# Reading a nanobody interface with a ferroxidase

The target was a ferroxidase from Euplotes crassus, and the binder was a nanobody (VHH) of 112 residues.

Target sequence: MLANKRLLLKTLSARSAFFFCSIPSDKDLPMSKYHEISDHFLESLCEQFEAIDQSEIDDVILSQGVLRIDLADEKSTYIINKQSPNKQIWLSSPMSGPYRFDLDLESNKWVGKGEDCILDLLSKELSEWTGEEVQFVYENDLL

Starting design: EVQLVESGGGLVQAGGSLRLSCVASGIDISDDMLAWYRQPPGNERDWVATIGLGVNNYADSVKGRFTVSRDNAKNTLYLQMNSLEPEDTATYYCWDQPYRIWGQGTLVTVSS

Folding the sequences together gives this model.
Amino acid sequence: MLANKRLLLKTLSARSAFFFCSIPSDKDLPMSKYHEISDHFLESLCEQFEAIDQSEIDDVILSQGVLRIDLADEKSTYIINKQSPNKQIWLSSPMSGPYRFDLDLESNKWVGKGEDCILDLLSKELSEWTGEEVQFVYENDLL
Amino acid sequence: EVQLVESGGGLVQAGGSLRLSCVASGIDISDDMLAWYRQPPGNERDWVATIGLGVNNYADSVKGRFTVSRDNAKNTLYLQMNSLEPEDTATYYCWDQPYRIWGQGTLVTVSS
């Protein structure tokens, strides 16, 4: 059951990624496309956090464009949320503070100031937290 | 017209306490993600604390000593600073994440 989910996404995403390559810059991004891409991103990220060992992650909740991840230390919480007026994704890290990310339409990655990617930041911080390698991936990278 | 104004800084002995305030005007900060930063002399701004969406986060250097809070009726963000150390000497800034605005800062000097 779980294996079919990953293989199915791999075979389907090749077709969809070509259509998204024609989307204009983030300043020209239609609001409906922002919602589609950001909602899908948060859903994928939610599943990836849920796959982390339950001894490391206390709870993962996605509701109305807000993804909340409670770490198992009872006091560290990630918040990752949509910010529609700016067409951004925002992060509050319990380890390094707040960030804002814009969608780079050529790569379909959420990038911050200095071109840091949100998933690279989360992978680094969660790897430090767990003591093991944790790698978050964009769903479209399965193409 | 949109402003954040920090206050409550000053000179304090090590081990002392201060409470910083940040009053917003021209915007409603009631549900915003808000943060405190500080800039030690000759250094870059460092993150101190964040409040929003039911979560308070703190930098390791201030955990257990500082408490962030807000009063939505006064449109005000607070930072309670206890057990101050000379390393806490900095200009403290509040920051409103939605509008990307900074206050002018309030200077905290902690003497040994």

All structures here were modelled, and their effects on binding were computed rather than measured. Residues are numbered sequentially along each chain, not by an antibody scheme.

The starting design lay across a set of target strands and their adjoining loops. From CDR1, Met33 packed against the target's Ile79 and Ser92. In CDR2, Leu53 and Val55 also covered Ile79, with Val55 reaching Thr77, while Asn57 hydrogen-bonded to Ser92 and the Thr77 backbone. Framework Trp47 rested on the target's Ser96, Gly97 and Pro98.

In CDR3, Trp95 met the target's Pro98, and Gln97 and the binder's own Pro98 leaned on Trp90. Gln97 also hydrogen-bonded to the target's Tyr99 and Arg100. The binder had an Arg100 too, lying against its namesake.

Each design below made one swap in the baseline, meaning the best design so far, and was compared with it.

## 1. Design with L53I

The L53I change was predicted to hurt binding severely. In CDR2, Leu53 had packed on the target's Ile79, but with isoleucine the binder had no reliable modelled position. Isoleucine is equally greasy but branches nearer the backbone, so shape probably mattered here. Leucine stayed.

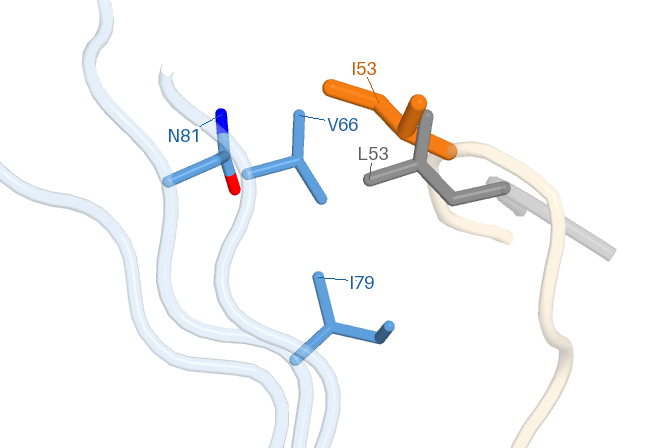
L53I near target Val66, Ile79 and Asn81, with the old side chain gray, the new one orange and target residues blue. Dashes in these pictures mark polar contacts in a single prediction; the description keeps to bonds found in a majority of the models.

## 2. Design with M33S

The takeaway for M33S was that predicted binding deteriorated. Met33 had spanned the target's Ile79 and Ser92, and the serine version could not be placed with confidence. A short, polar side chain probably could not replace methionine's flexible, nonpolar reach. The baseline stood.

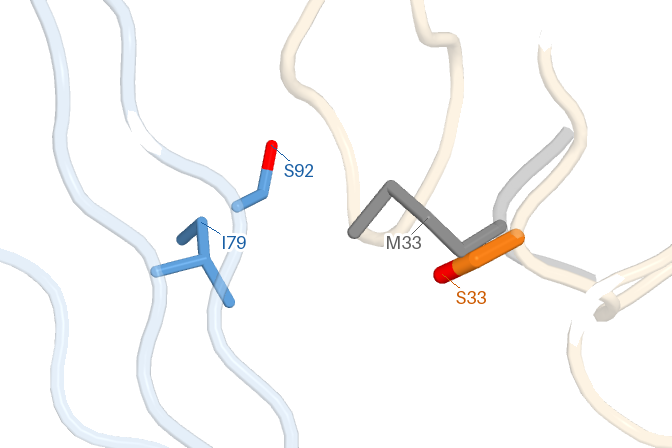
M33S beside target Ile79 and Ser92.

## 3. Design with L53W

With the binder carrying L53W, its affinity for the target was expected to fall. Leucine's contact with the target's Ile79 gave way to an uncertain arrangement. The loss was smaller than with isoleucine, but a broad aromatic ring apparently could not reproduce leucine's fit either. The swap was dropped.

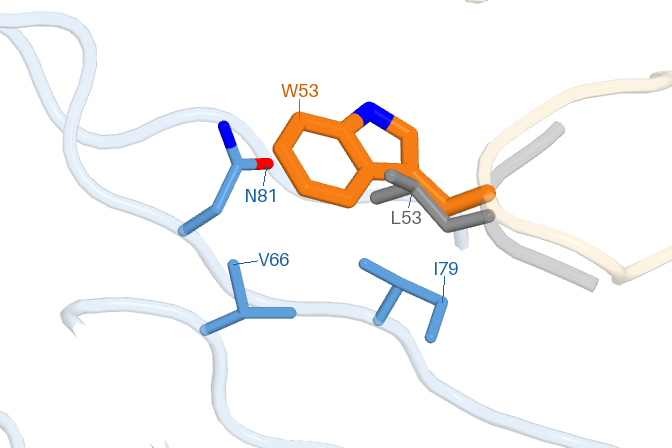
L53W with target Val66, Ile79 and Asn81.

## 4. Design with A35K

The reading on A35K was a probable large loss in affinity. Ala35, in CDR1, had only grazed the target's Pro98, and the lysine variant found no convincing placement. A long, charged side chain may have been hard to accommodate beside that nonpolar ring. Alanine was retained.

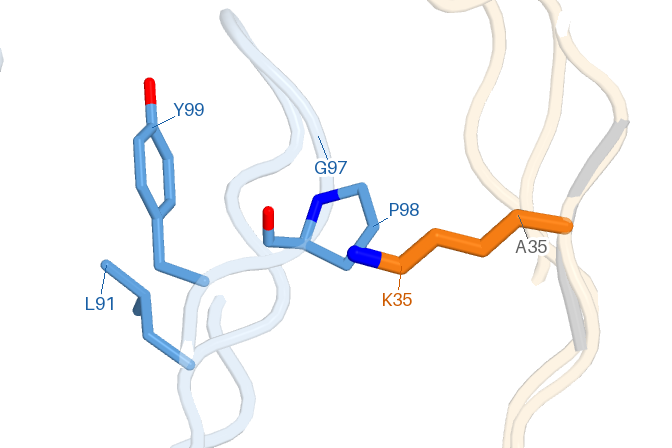
A35K laid onto the earlier pose, near target Leu91, Gly97, Pro98 and Tyr99.

## 5. Design with G54A

The G54A change hurt predicted binding badly. Gly54, in CDR2, had just brushed the target's Arg68, and adding a methyl group left the complex poorly defined. So light a contact did not explain the loss. Glycine can adopt backbone angles that other residues resist, and the loop may have needed that freedom. The baseline was unchanged.

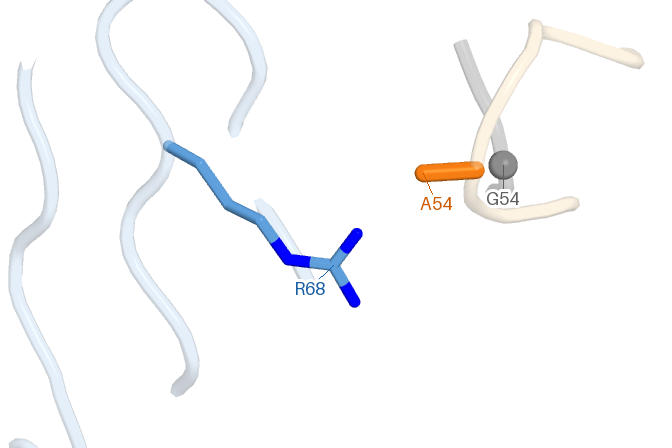
G54A superimposed on the earlier pose, beside target Arg68.

## 6. Design with L53K

For L53K, the takeaway was a sharp deterioration in computed binding. No dependable pose remained to replace the packing of Leu53 on the target's Ile79. Lysine brought a charge to a nonpolar contact, but since isoleucine and tryptophan had also lost ground, the likeliest common cause was losing leucine's particular shape. Leucine was kept.

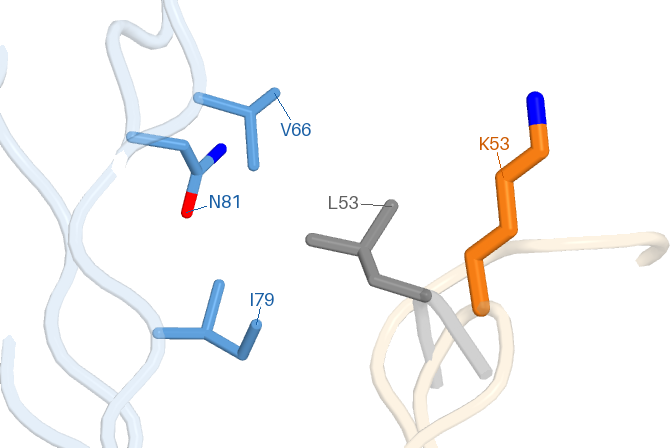
L53K overlaid on the earlier pose, with target Val66, Ile79 and Asn81.

## 7. Design with G54Y

When the binder carried G54Y, its predicted affinity fell steeply. Glycine had made only glancing contact with the target's Arg68. Tyrosine can stack against arginine, but no trustworthy arrangement emerged to show this. With both a small and a large side chain disfavored, the position seemed to need glycine itself, which stayed.

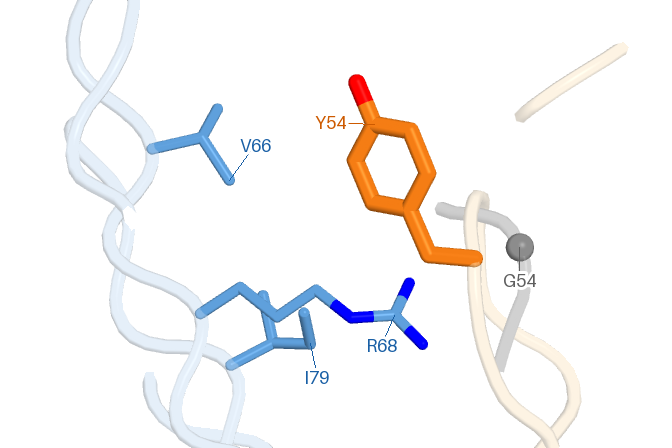
G54Y placed on the earlier pose, near target Val66, Arg68 and Ile79.

## 8. Design with T50I

The reading on T50I was a probable loss in affinity. Thr50, in CDR2, had sat at the edge of contact with the target's Ser92 and Pro98, and with isoleucine the binder's placement became doubtful. The extra bulk or the missing hydroxyl might have been responsible. The swap was set aside.

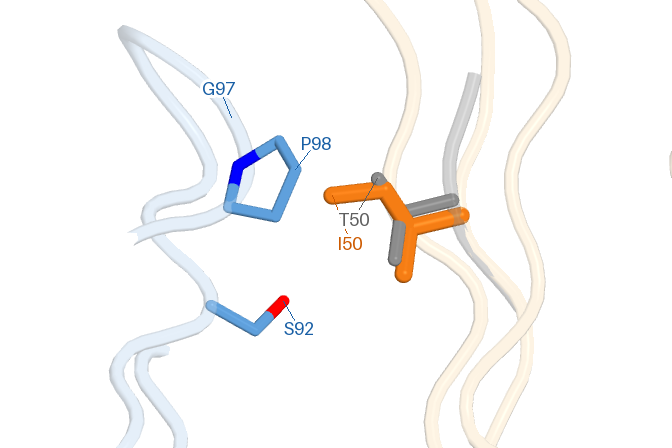
T50I near target Ser92, Gly97 and Pro98.

## 9. Design with P98D

The P98D change was predicted to help binding greatly. The binder's Pro98, in CDR3, had packed on the target's Trp90. Aspartate kept that contact and added a salt bridge to the target's Lys5. The new charge pair plausibly contributed, although removing proline's rigid ring may also have let the loop settle differently. This design became the baseline.

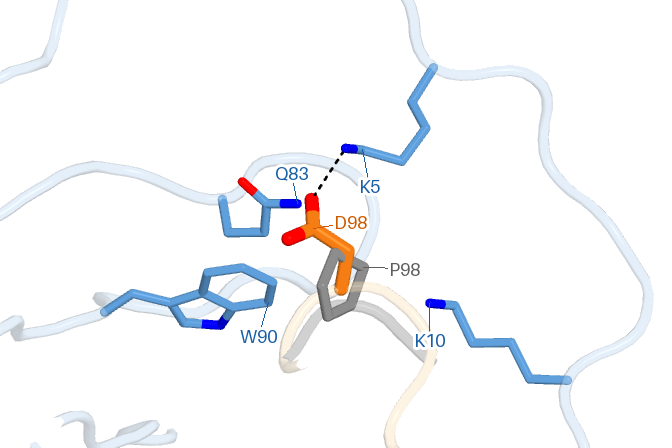
P98D, with the old binder laid onto the new pose, among target Lys5, Lys10, Gln83 and Trp90.

## 10. Design with R100E

The takeaway for R100E was that modelled binding held steady. The binder's Arg100 had pressed against the target's Arg100, positive beside positive. Glutamate preserved the packing and formed a salt bridge. Elsewhere, the binder's Trp95 gained contact with the target's Pro98, while Gln97 lost its packing on the target's Arg100. These changes may have cancelled, or the charge pair may have been worth little in water. The swap was not carried forward.

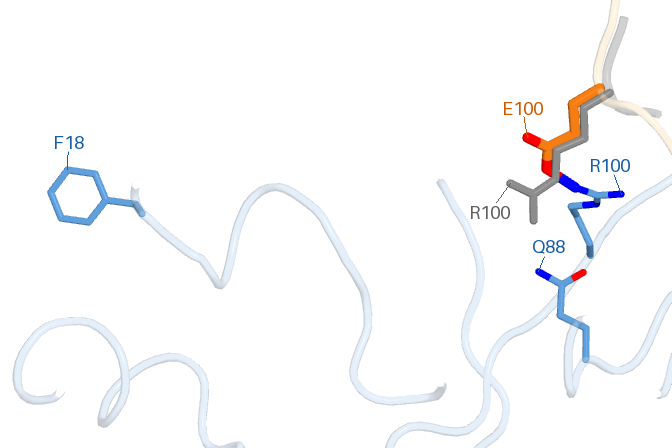
R100E with target Phe18, Gln88 and Arg100.

## 11. Design with N57H

With N57H in the binder, affinity was expected to drop sharply. Asn57 had hydrogen-bonded to the target's Ser92 and Thr77 backbone while packing on Pro94. The histidine variant had no clear docking position. Histidine can also form hydrogen bonds, but its larger ring probably could not match the geometry of the small amide. Asparagine remained.

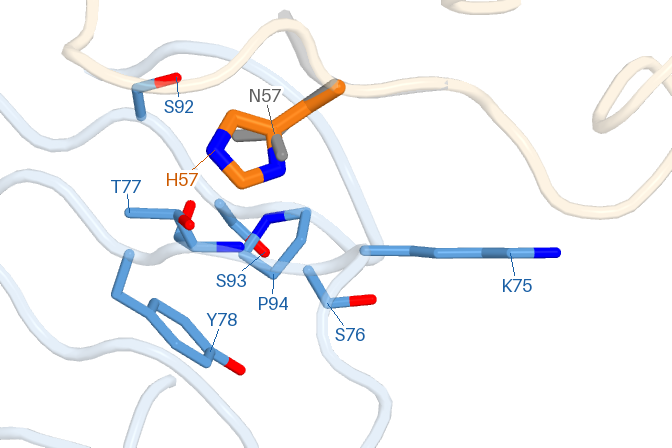
N57H laid onto the earlier pose, with target residues including Thr77, Ser92 and Pro94.

## 12. Design with G52Y

The reading on G52Y was a probable large gain in affinity. Gly52, in CDR2, had made no consistent contact with the target. Tyrosine packed on the target's Ile79 and Asn81 and hydrogen-bonded to Asn81, suggesting that a ring with a polar tip suited this partly greasy, partly polar patch.

The binder also shifted. Its Met33 gained packing on the target's Pro98, while Leu53 lost a contact with Asn81 and Asn57 lost its hydrogen bond to Ser92. This design, carrying both P98D and G52Y, became the baseline.

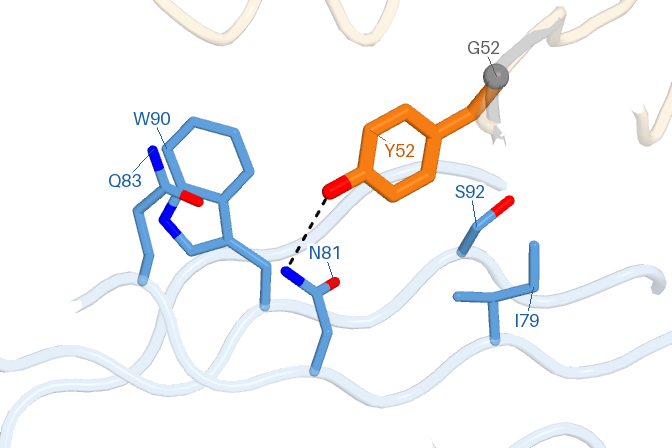
G52Y among target Ile79, Asn81, Gln83, Trp90 and Ser92.

## 13. Design with R100S

The R100S change was predicted to be neutral for binding. Serine replaced the like-charge contact and packing against the target's Arg100 with a hydrogen bond. Since neither reversing nor removing the charge had made a clear difference, this binder position seemed tolerant. The baseline kept its arginine.

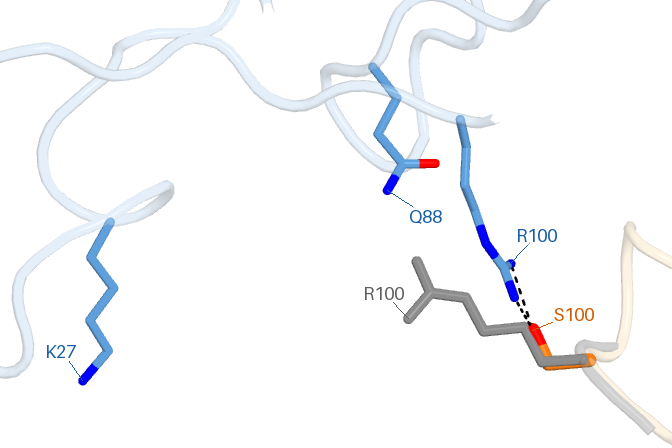
R100S near target Lys27, Gln88 and Arg100.

## 14. Design with T50R

For T50R, the takeaway was that predicted binding deteriorated greatly. Thr50 had lightly touched the target's Ser92, Gly97 and Pro98, and arginine left the binder without a credible pose. Together with the isoleucine result, this suggested little room for anything larger than threonine, with buried charge perhaps adding to the cost. Threonine stayed.

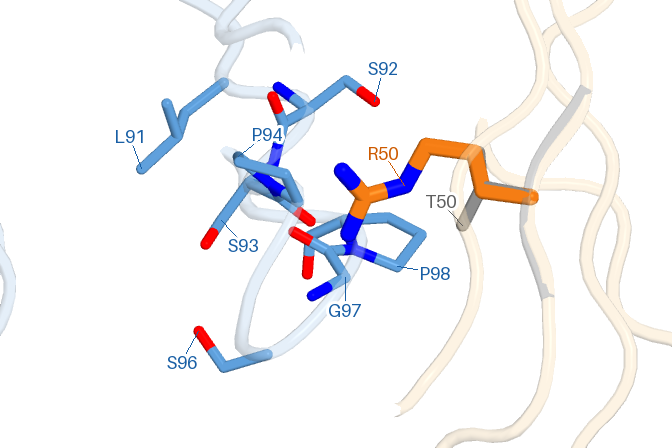
T50R overlaid on the earlier pose, with target residues including Ser92, Gly97 and Pro98.

## 15. Design with V55T

With the binder carrying V55T, affinity was expected to hold steady. Val55, in CDR2, had packed on the target's Thr77 and Ile79. Threonine, nearly identical in shape, kept both contacts and added a hydrogen bond to Arg68. That bond may only have repaid the cost of taking a hydroxyl out of water. The baseline kept valine.

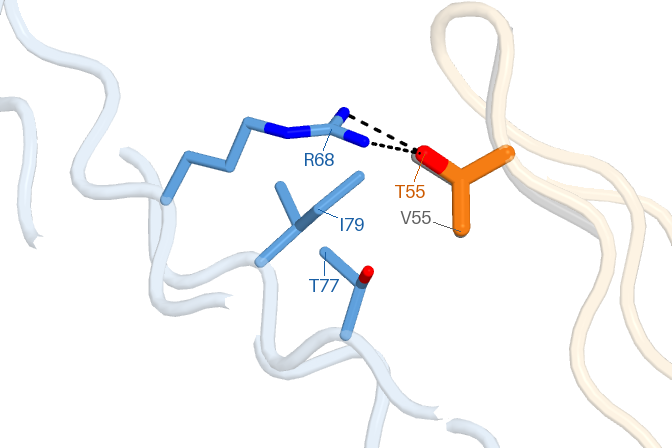
V55T with target Arg68, Thr77 and Ile79.

## What this target wants from a binder

The best design carried G52Y and P98D. It was predicted to bind far better than the starting design, with a confidently modelled interface.

Final design: EVQLVESGGGLVQAGGSLRLSCVASGIDISDDMLAWYRQPPGNERDWVATIYLGVNNYADSVKGRFTVSRDNAKNTLYLQMNSLEPEDTATYYCWDQDYRIWGQGTLVTVSS

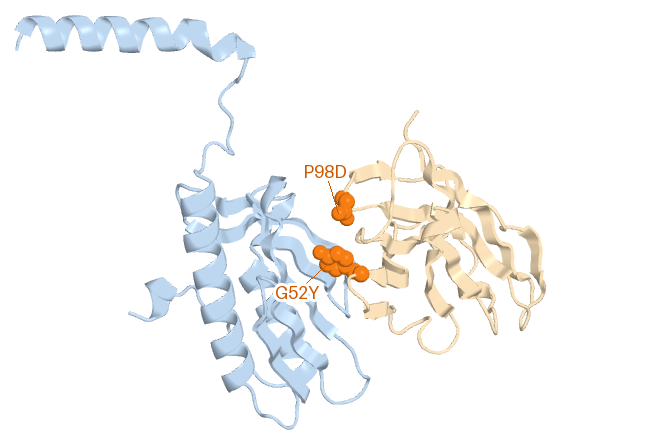
The whole final complex, with the target pale blue, the binder pale orange and the side chains that differ from the start as orange spheres.

The predictions favored covering the target's Ile79 with well-fitted side chains: leucine at binder position 53, valine or threonine at 55, and tyrosine at 52, which also hydrogen-bonded to Asn81. They preferred methionine to serine at 33, where it finally lay against the target's Trp90, Ser92 and Pro98, and asparagine to histidine at 57, beside the Thr77 backbone. The binder's Trp47 and Gln97 also supported the interface, though neither was varied.

Aspartate was favored over proline at binder position 98, against the target's Trp90. Its salt bridge to Lys5 was not among the final contacts, so that pairing remained an uncertain explanation. Position 100 accepted arginine, glutamate or serine, and an added polar bond there or at 55 brought no clear predicted gain.

The predictions argued against replacing the binder's Leu53 or Gly54, and against enlarging Ala35 or Thr50, especially with a long, positive side chain. Those small residues made little contact, yet the modelled fit appeared to depend on their staying small.